# Reshaping a minibinder for a Loktanella Hpt domain

The target was an Hpt domain-containing protein from Loktanella, or possibly one domain of it. Its site was a helical surface with hydrophobic patches among charged side chains, which a 66-residue minibinder met mainly through its second and third helices.

Target sequence: MNTVTVLECNRSPLMDPAPLSEIYRDLGDKVAEETICRALEDLAIRLNRLQDIRAIAEFDELTRQANRMAAVAQGIGLTEVSTAARHVAVCAQQKNGVALEATLCRLERGFDLAISQVWDFRDF

Starting binder: DVIERMEALARDFLDNNVDDDEAFRALMAEFREEARESSGEEARELRALALRVIRIVLRRRRRRRR

Folding the sequences together gives this model.
């Protein structure tokens, strides 16, 4: 029950199945689903915090918090969200405002898509 | 009915407190507690509703930043 992505030729590149498979294996379905929901709530709060930090132009803090968000996302297999958050950190470190806005927008949309697909994974 | 109660709480939050992170965390904690006390299909419905609330919050905050 822990993976069928090989059969589907990596058709869902938003997620790495290994972290989620381990969570389900270690905790059981009910606790795993609770843990995943809590992580998604945490990511939503972190995303809003990144926008607040950007608004006050605290680029060093933005870099740090974006990297922390990336780590949380990676921990539950949201690799595209993690990558997008790392791009935010790079743009913040460079103080490139146009690229920063674009990468934050991509992060927001990528996270929204990931939320809509998170339960699709367990059906495999 | 727990689903109806949680839908009403979510609606009240979205109508009155959508920008308040403390209220958001409190609402999500209520969803987690109710899902923990619910069985299978009901717990899944509660989690789906919680995720829908998260998506709405993100969309409304994005809209207000334009």
């Amino acid at each position: 029950m822990n993976t069928v992505t090989v059969l589907e030729c990596n058709r869902s590149p938003l997620m790495d199945p290994a972290p989620l498979s381990e969570i389900y294996r270690d905790l059981g379905d009910k606790v795993a689903e609770e843990t995943i929901c809590r992580a998604l709530e945490d990511l939503a709060i972190r995303l809003n915090r990144l926008q607040d930090i950007r608004a006050i132009a605290e680029f060093d803090e933005l870099t740090r918090q974006a990297n922390r968000m990336a780590a949380v996302a990676q921990g539950i297999g949201l690799t595209e969200v993690s990558t997008a958050a790392r791009h935010v950190a790079v743009c913040a470190q460079q103080k490139n405002g146009v690229a920063l806005e674009a990468t934050l927008c991509r992060l927001e949309r990528g996270f929204d898509l990931a939320i809509s697909q998170v339960w699709d994974f367990r059906d495999f | 009915d727990v689903i109806e109660r949680m839908e009403a709480l979510a609606r009240d939050f979205l109508d009155n407190n959508v920008d308040d992170d403390e209220a958001f965390r409190a609402l999500m904690a209520e969803f987690r507690e109710e899902a923990r006390e619910s069985s299978g299909e009901e717990a899944r419905e509660l989690r789906a509703l919680a995720l829908r609330v998260i998506r709405i919050v993100l969309r409304r905050r994005r809209r207000r930043r334009r």

Nobody measured binding here; all structures and outcomes were computed. Each round changed the template, meaning the best design so far, and was compared with it.

## Around the target's Trp119 and Arg122

Round 1 combined Arg44Trp and Leu51Gln. The binder's Arg44 sat near the target's like-charged Arg122, and its Leu51 lay against target Leu40, Ile115 and Trp119. Honestly, the mutant looked like a step backward in the prediction. Trp44 only grazed Arg122, while Gln51 hydrogen-bonded to Trp119 but lost Leu40. A polar group may have suited that greasy patch poorly, though either change could have been responsible.

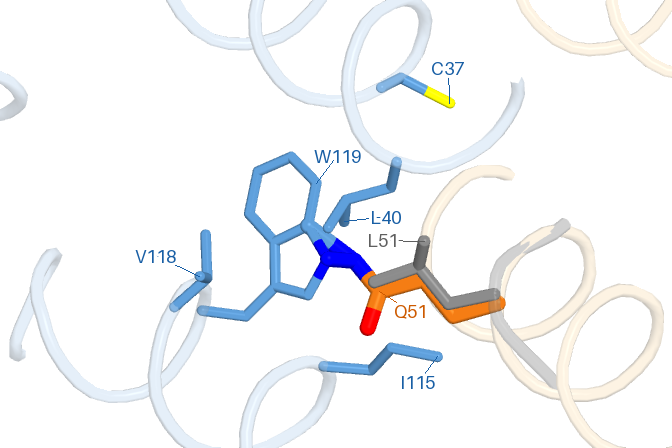
Leu51Gln beside target Leu40, Ile115 and Trp119, with the old side chain in gray, the new one in orange and target residues in blue. Only one of the repeated predictions is pictured each time, with dashes for its possible hydrogen bonds; only those that persist from model to model count as bonds in the text.

Round 2 tried Arg44Asn alone, removing the positive charge beside target Arg122. For binding to the target, this was predicted to be severely detrimental. The binder could no longer be placed reliably. Relieving repulsion should have helped, so the starting contacts did not explain the loss.

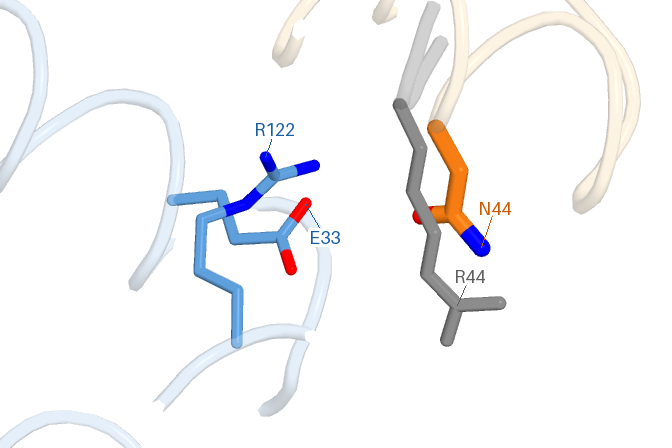
Arg44Asn with target Glu33 and Arg122.

## Across the two binding helices

Round 3 paired Arg36Gly with Leu58Arg. Binder Arg36, in helix 2, had a salt bridge to target Glu34 and a backbone hydrogen bond to target Lys30. Leu58, in helix 3, rested on target Ala44 and Phe111. If tested, the pair would be expected to finish far behind the template. No dependable pose emerged. Glycine can loosen a helix and arginine brings charge to a hydrophobic spot, so both were suspects.

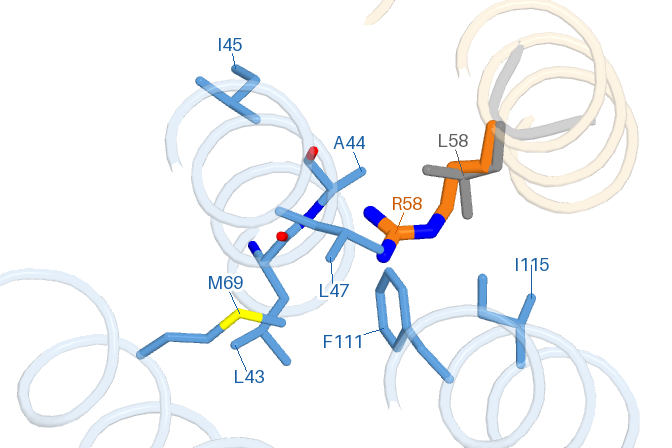
Leu58Arg laid onto the earlier design's pose, near target Ala44, Leu47 and Phe111.

Round 4 made Asp21Ile and Arg44Trp. Binder Asp21 brushed target Ile45 and Asn48, and Arg44 still neighbored target Arg122. The variant's predicted affinity sank far below the template's. Its placement was too uncertain to read contacts from, though this was another setback involving Arg44.

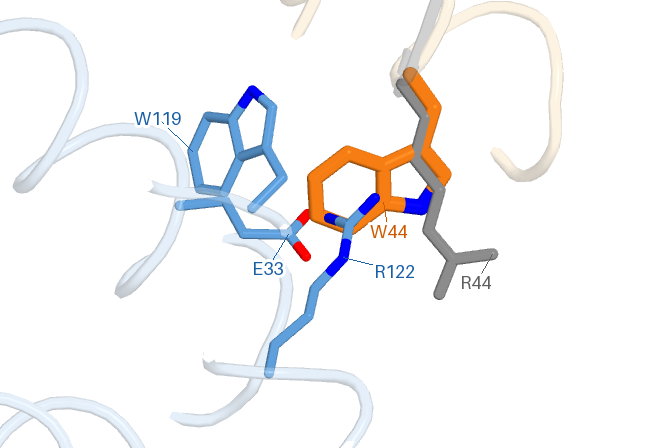
Arg44Trp laid onto the earlier design's pose, with target Glu33, Trp119 and Arg122.

Round 5 introduced Arg32His and Arg61Tyr. Binder Arg32 formed a salt bridge with target Glu41 and leaned on target Arg38, while Arg61 touched target Asn48. Honestly, the modelled mutant looked like a step backward. The binder adopted a different pose, with His32 against target Asp112, Leu113 and Ser116, and Tyr61 against target Trp119 and Arg122. The arginines may have helped set the original orientation.

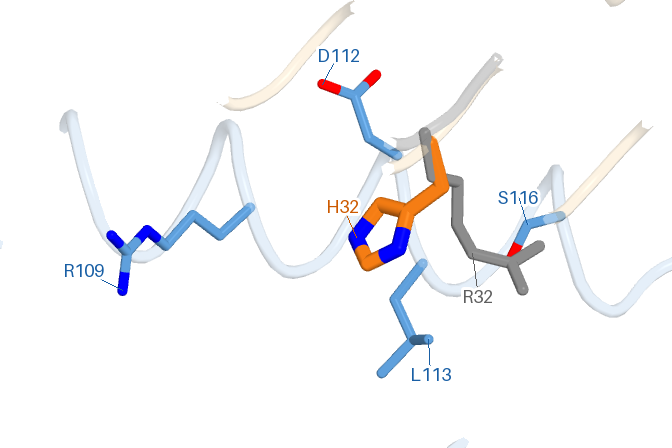
Arg32His, with the old binder laid onto the new pose, near target Asp112, Leu113 and Ser116.

## Along helix 3

Round 6 made Arg52Leu, at a binder position with no steady target contact. For binding, the change was predicted to be beneficial, and it entered the template. Leu52 had no steady contact either, but binder Asp21 settled against target Ile45, and binder Ile54 against target Leu40. The effect was presumably indirect, perhaps from easing charge crowding in an arginine-rich helix.

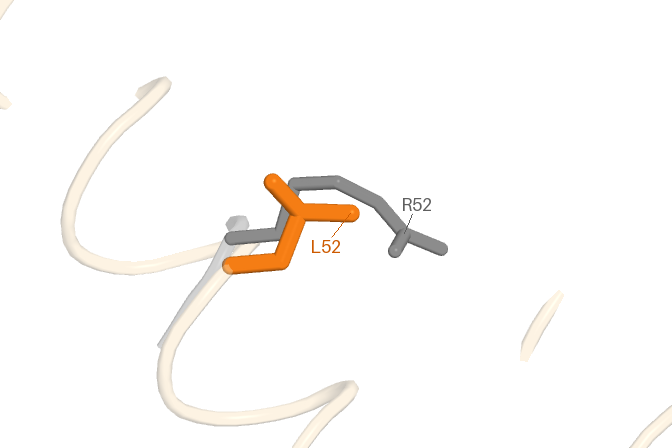
Arg52Leu, with no target residue close enough to be drawn.

Round 7 combined Arg61His and Arg65Lys. Binder Arg61 lay against target Asn48, while Arg65 touched target Gln51 and made a salt bridge to target Glu108. In a test, this pair would be expected to trail the template badly. His61 hydrogen-bonded to the target's Asn48 backbone and Asp52, and Lys65 paired with Asp52 instead of Glu108. Binder Asp21, Phe24 and Ile54 all lost packing contacts, which the new polar bonds apparently could not repay.

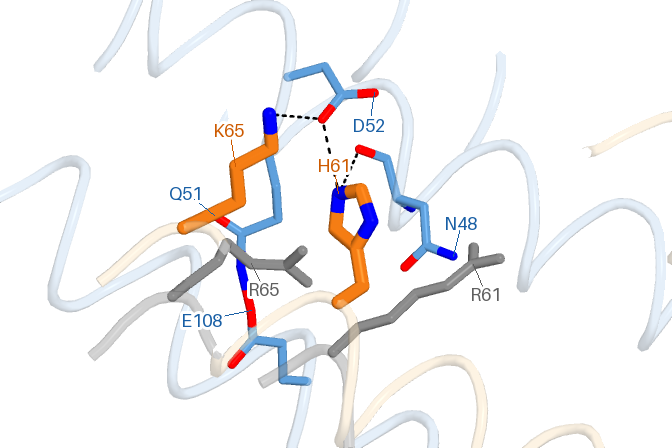
Arg61His and Arg65Lys with target Asn48, Gln51, Asp52 and Glu108.

## The target's acidic side chains

Round 8 made Arg36Lys and Arg59Ser. The binder's Arg36 and Arg59 formed salt bridges with target Glu34 and Asp112, respectively. Predicted affinity fell far below the template's, and no trustworthy pose was found. Lysine kept the charge but not arginine's broad hydrogen-bonding head, and serine kept neither, so either could have weakened an anchor.

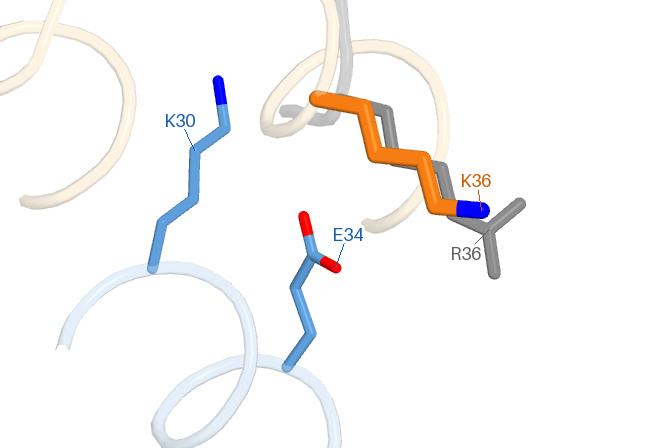
Arg36Lys with target Lys30 and Glu34.

Round 9 tried Arg65Phe, replacing the binder residue that met target Gln51 and Glu108. Honestly, the prediction looked like a big step backward. Phe65 merely skimmed target Arg54, and binder Asp21 lost target Ile45. As with lysine earlier, position 65 no longer paired with Glu108, suggesting that this salt bridge mattered.

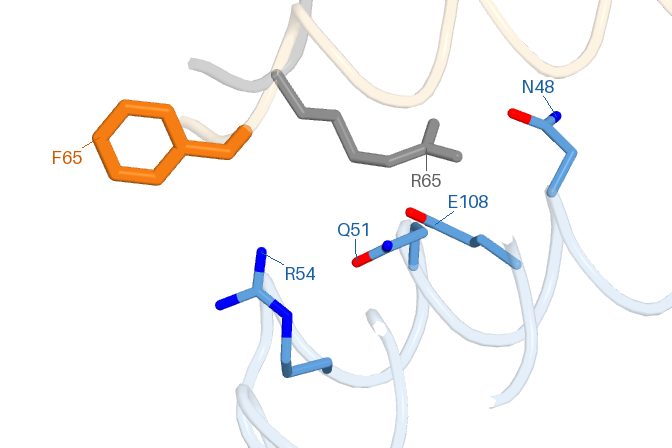
Arg65Phe with target Gln51, Arg54 and Glu108.

## Near the target's Cys37

Round 10 paired Met28Phe with Leu51Glu. Binder Met28 touched target Glu41, while Leu51 nestled among target Cys37, Leu40, Ile115 and Trp119. For binding, the pair was computed to be detrimental. Phe28 added contact with Cys37. Glu51, like the earlier glutamine, hydrogen-bonded to Trp119 but gave up Leu40, and it lost Cys37 too. That again hinted at a hydrophobic preference, although position 51 was never changed alone.

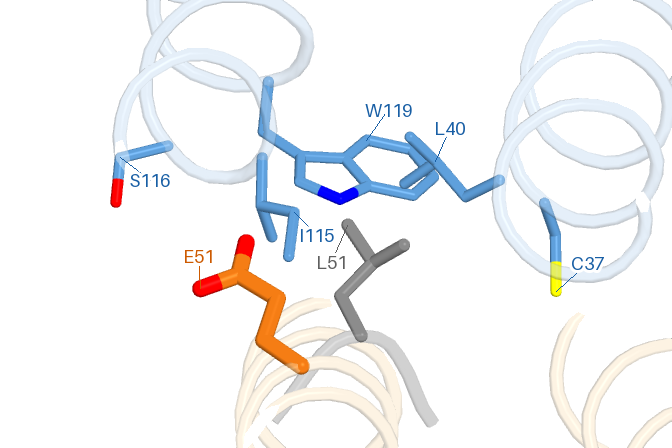
Leu51Glu with target Cys37, Leu40, Ile115 and Trp119.

Round 11 made Arg47Phe and Ala48Ser. Binder Arg47 lay across target Glu33, Cys37 and Trp119, and Ala48 only just reached Trp119. If tested, this variant would be expected to come out far ahead, and both changes joined the template. Phe47 covered target Glu33, Glu34 and Cys37, while Ser48 pressed against Trp119 and hydrogen-bonded to target Arg122. Binder Arg44 gained backbone-mediated hydrogen bonds with Arg122, and binder Ala43 reached target Lys30. The ring plausibly fitted the cysteine and the glutamates' carbon stems, seating this end more snugly.

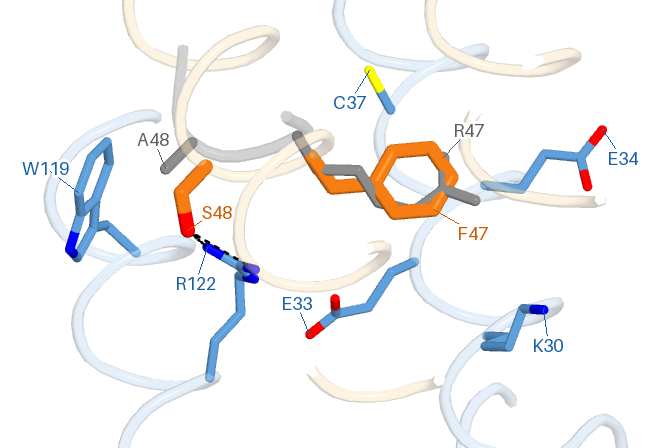
Arg47Phe and Ala48Ser with target Glu33, Glu34, Cys37, Trp119 and Arg122.

## The target's aromatic patches

Round 12 tried Leu58Lys, where the binder's leucine rested on target Ala44 and Phe111. The variant's modelled affinity dropped far below the template's. Lys58 kept Phe111, formed a salt bridge with target Asp112 and hydrogen-bonded to the target's Glu108 backbone, but it left Ala44. Those polar gains probably could not replace a branched hydrophobic side chain.

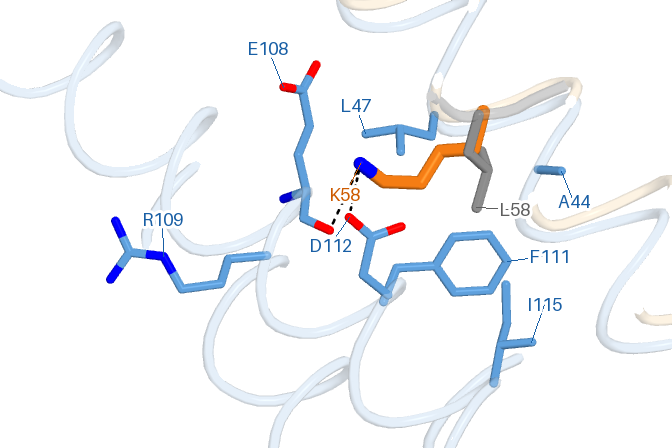
Leu58Lys with target Ala44, Glu108, Phe111 and Asp112.

Round 13 made the reversion Ser48Ala. The binder's serine touched target Trp119 and hydrogen-bonded to target Arg122. Honestly, the prediction looked like a wash, and the template kept serine. Ala48 retained Trp119 without the hydrogen bond, which pointed to Phe47 as the main source of round 11's gain.

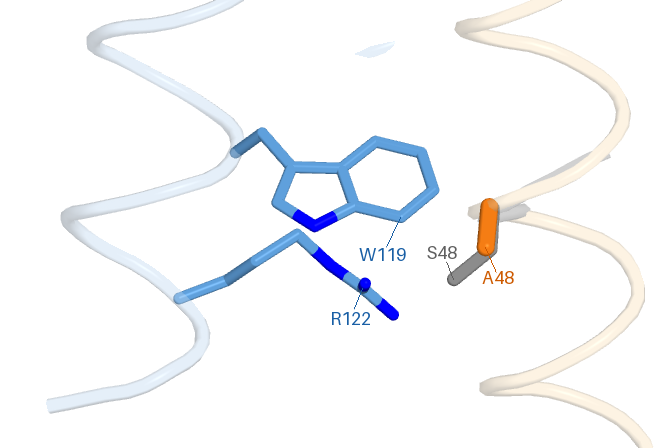
Ser48Ala with target Trp119 and Arg122.

## Around the target's Ala44

Round 14 made Phe24Val in helix 2, where the binder's ring spanned target Glu41, Ala44 and Ile45. For binding, this was predicted to be detrimental. Val24 made no lasting target contact, probably because it was too short. Farther away, binder Arg44 and Ser48 lost their hydrogen bonds with target Arg122.

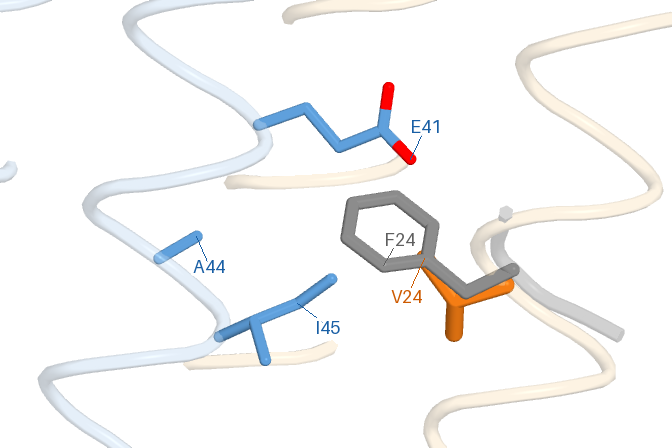
Phe24Val with target Glu41, Ala44 and Ile45.

Round 15 combined Ala43Arg and Leu58Lys. Binder Ala43 touched target Lys30, and Leu58 covered target Ala44 and Phe111. If tested, the pair would be expected to land far behind the template. Arg43 made a salt bridge with target Glu33 as binder Arg44 lost its own, and Lys58 paired with target Glu108 and Asp112. The lysine had done enough harm alone to account for the result.

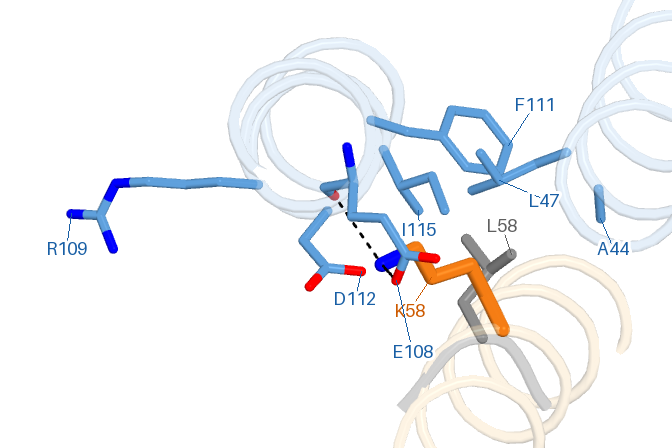
Leu58Lys with target Ala44, Glu108, Phe111 and Asp112.

Round 16 tried Arg61Asp, at the binder position beside target Asn48. Predicted affinity sank far below the template's. Asp61 held no steady contact, and binder Arg65 lost its salt bridge to target Glu108. A short acid probably lacked the reach, and the wider surface here was itself acidic.

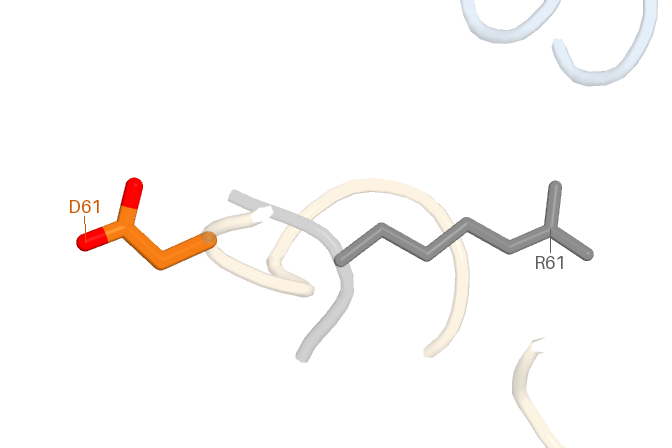
Arg61Asp, with the old binder laid onto the new pose and no target residue close enough to be drawn.

Round 17 paired Asp21Glu with Leu58Lys. Binder Asp21 touched target Ile45, while Leu58 sat on target Ala44 and Phe111. Honestly, the computed result looked like a major step backward. Glu21 kept Ile45 and added a salt bridge to target Arg49, but Lys58 again abandoned Ala44. The lysine likely dominated, leaving the glutamate's own value unknown.

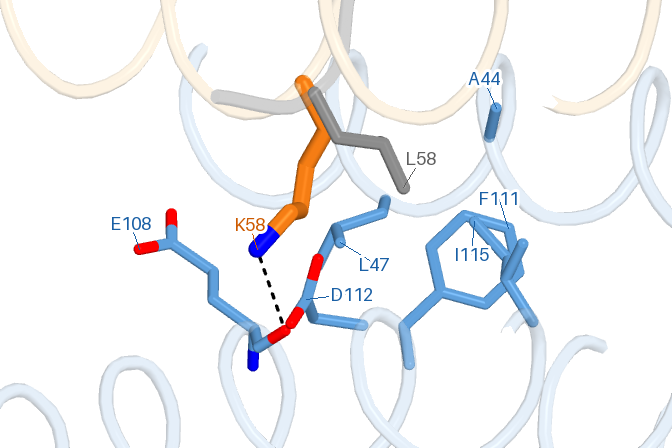
Leu58Lys with target Ala44, Leu47, Phe111 and Asp112.

## Beside the target's Lys30

Round 18 made Arg32Tyr and Ala43Glu. Binder Arg32 lay along target Glu34 and Arg38 and formed a salt bridge with target Glu41, while Ala43 touched target Lys30. For binding, the pair was predicted to be neutral and was not kept. Tyr32 hydrogen-bonded to Glu41 and to the backbone of target Cys37 and Arg38, perhaps offsetting the lost salt bridge. Glu43 still touched Lys30 without forming an ion pair.

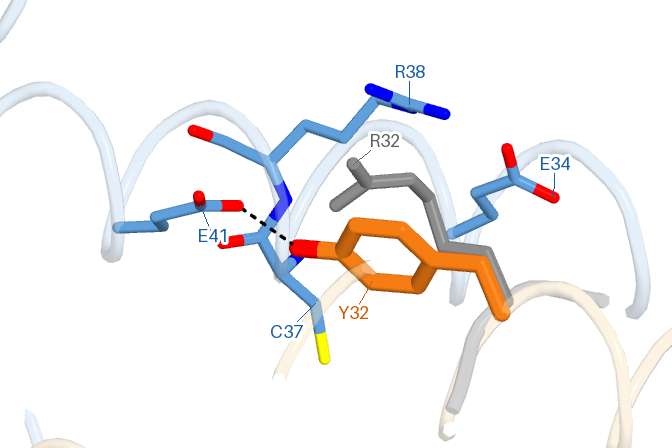
Arg32Tyr with target Glu34, Cys37, Arg38 and Glu41.

Round 19 combined Ser38Glu and Arg44Asn. Binder Ser38, in a loop, hydrogen-bonded through its backbone to target Lys30. Arg44 by now had salt bridges to target Glu33 and Asp123, plus hydrogen bonds with target Arg122. If tested, the variant would be expected to come out behind the template. Glu38 preserved its backbone bond, as did Asn44 with Arg122, but both salt bridges vanished. That was the likelier cause, given how the asparagine fared alone in round 2.

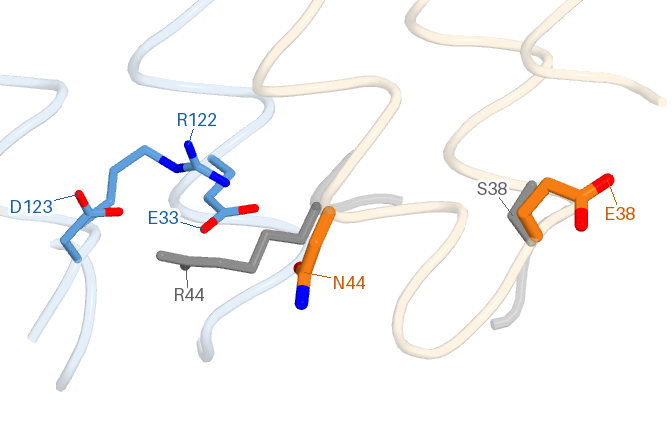
Arg44Asn and Ser38Glu with target Glu33, Arg122 and Asp123.

## What this target wants

The best design overall came from round 11 and carried Arg47Phe, Ala48Ser and Arg52Leu. It was predicted to bind far better than the start, with a confidently modelled interface.

Its sequence: DVIERMEALARDFLDNNVDDDEAFRALMAEFREEARESSGEEARELFSLALLVIRIVLRRRRRRRR

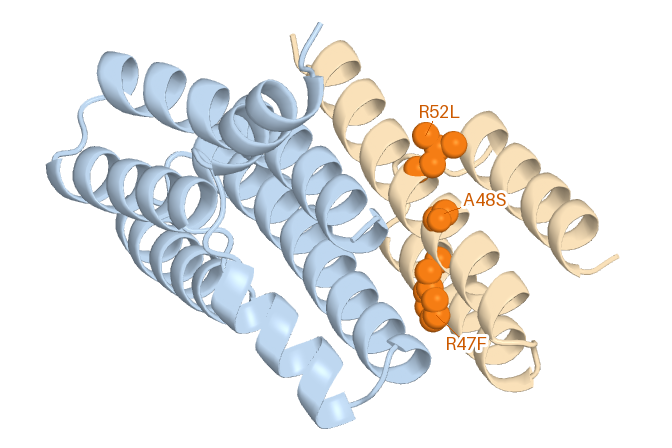
The whole final complex, with the target in pale blue, the binder in pale orange and side chains that differ from the start as orange spheres.

The predictions favored a hydrophobic center on the binder: Phe47 over target Cys37 and the neighboring glutamates, Phe24 against target Ala44 and Ile45, and Leu58 on target Ala44 and Phe111. Leu51 beside target Trp119 probably belonged with them. Away from the interface, leucine beat arginine at binder position 52.

Around that center, they favored long, positive side chains: binder Arg44 by target Glu33 and Asp123, Arg61 by target Asn48, and Arg65 by target Glu108. Binder Arg36 and Arg59, facing target Glu34 and Asp112, had weaker support because neither was changed alone. Binder position 48 accepted serine or alanine, and Tyr32 with Glu43 was tolerated as a pair.

The predictions argued against shrinking the binder's Phe24, replacing those outer arginines, or putting a charge at position 58 or, less certainly, a polar group at 51. New hydrogen bonds and salt bridges repeatedly failed to make up for lost hydrophobic packing.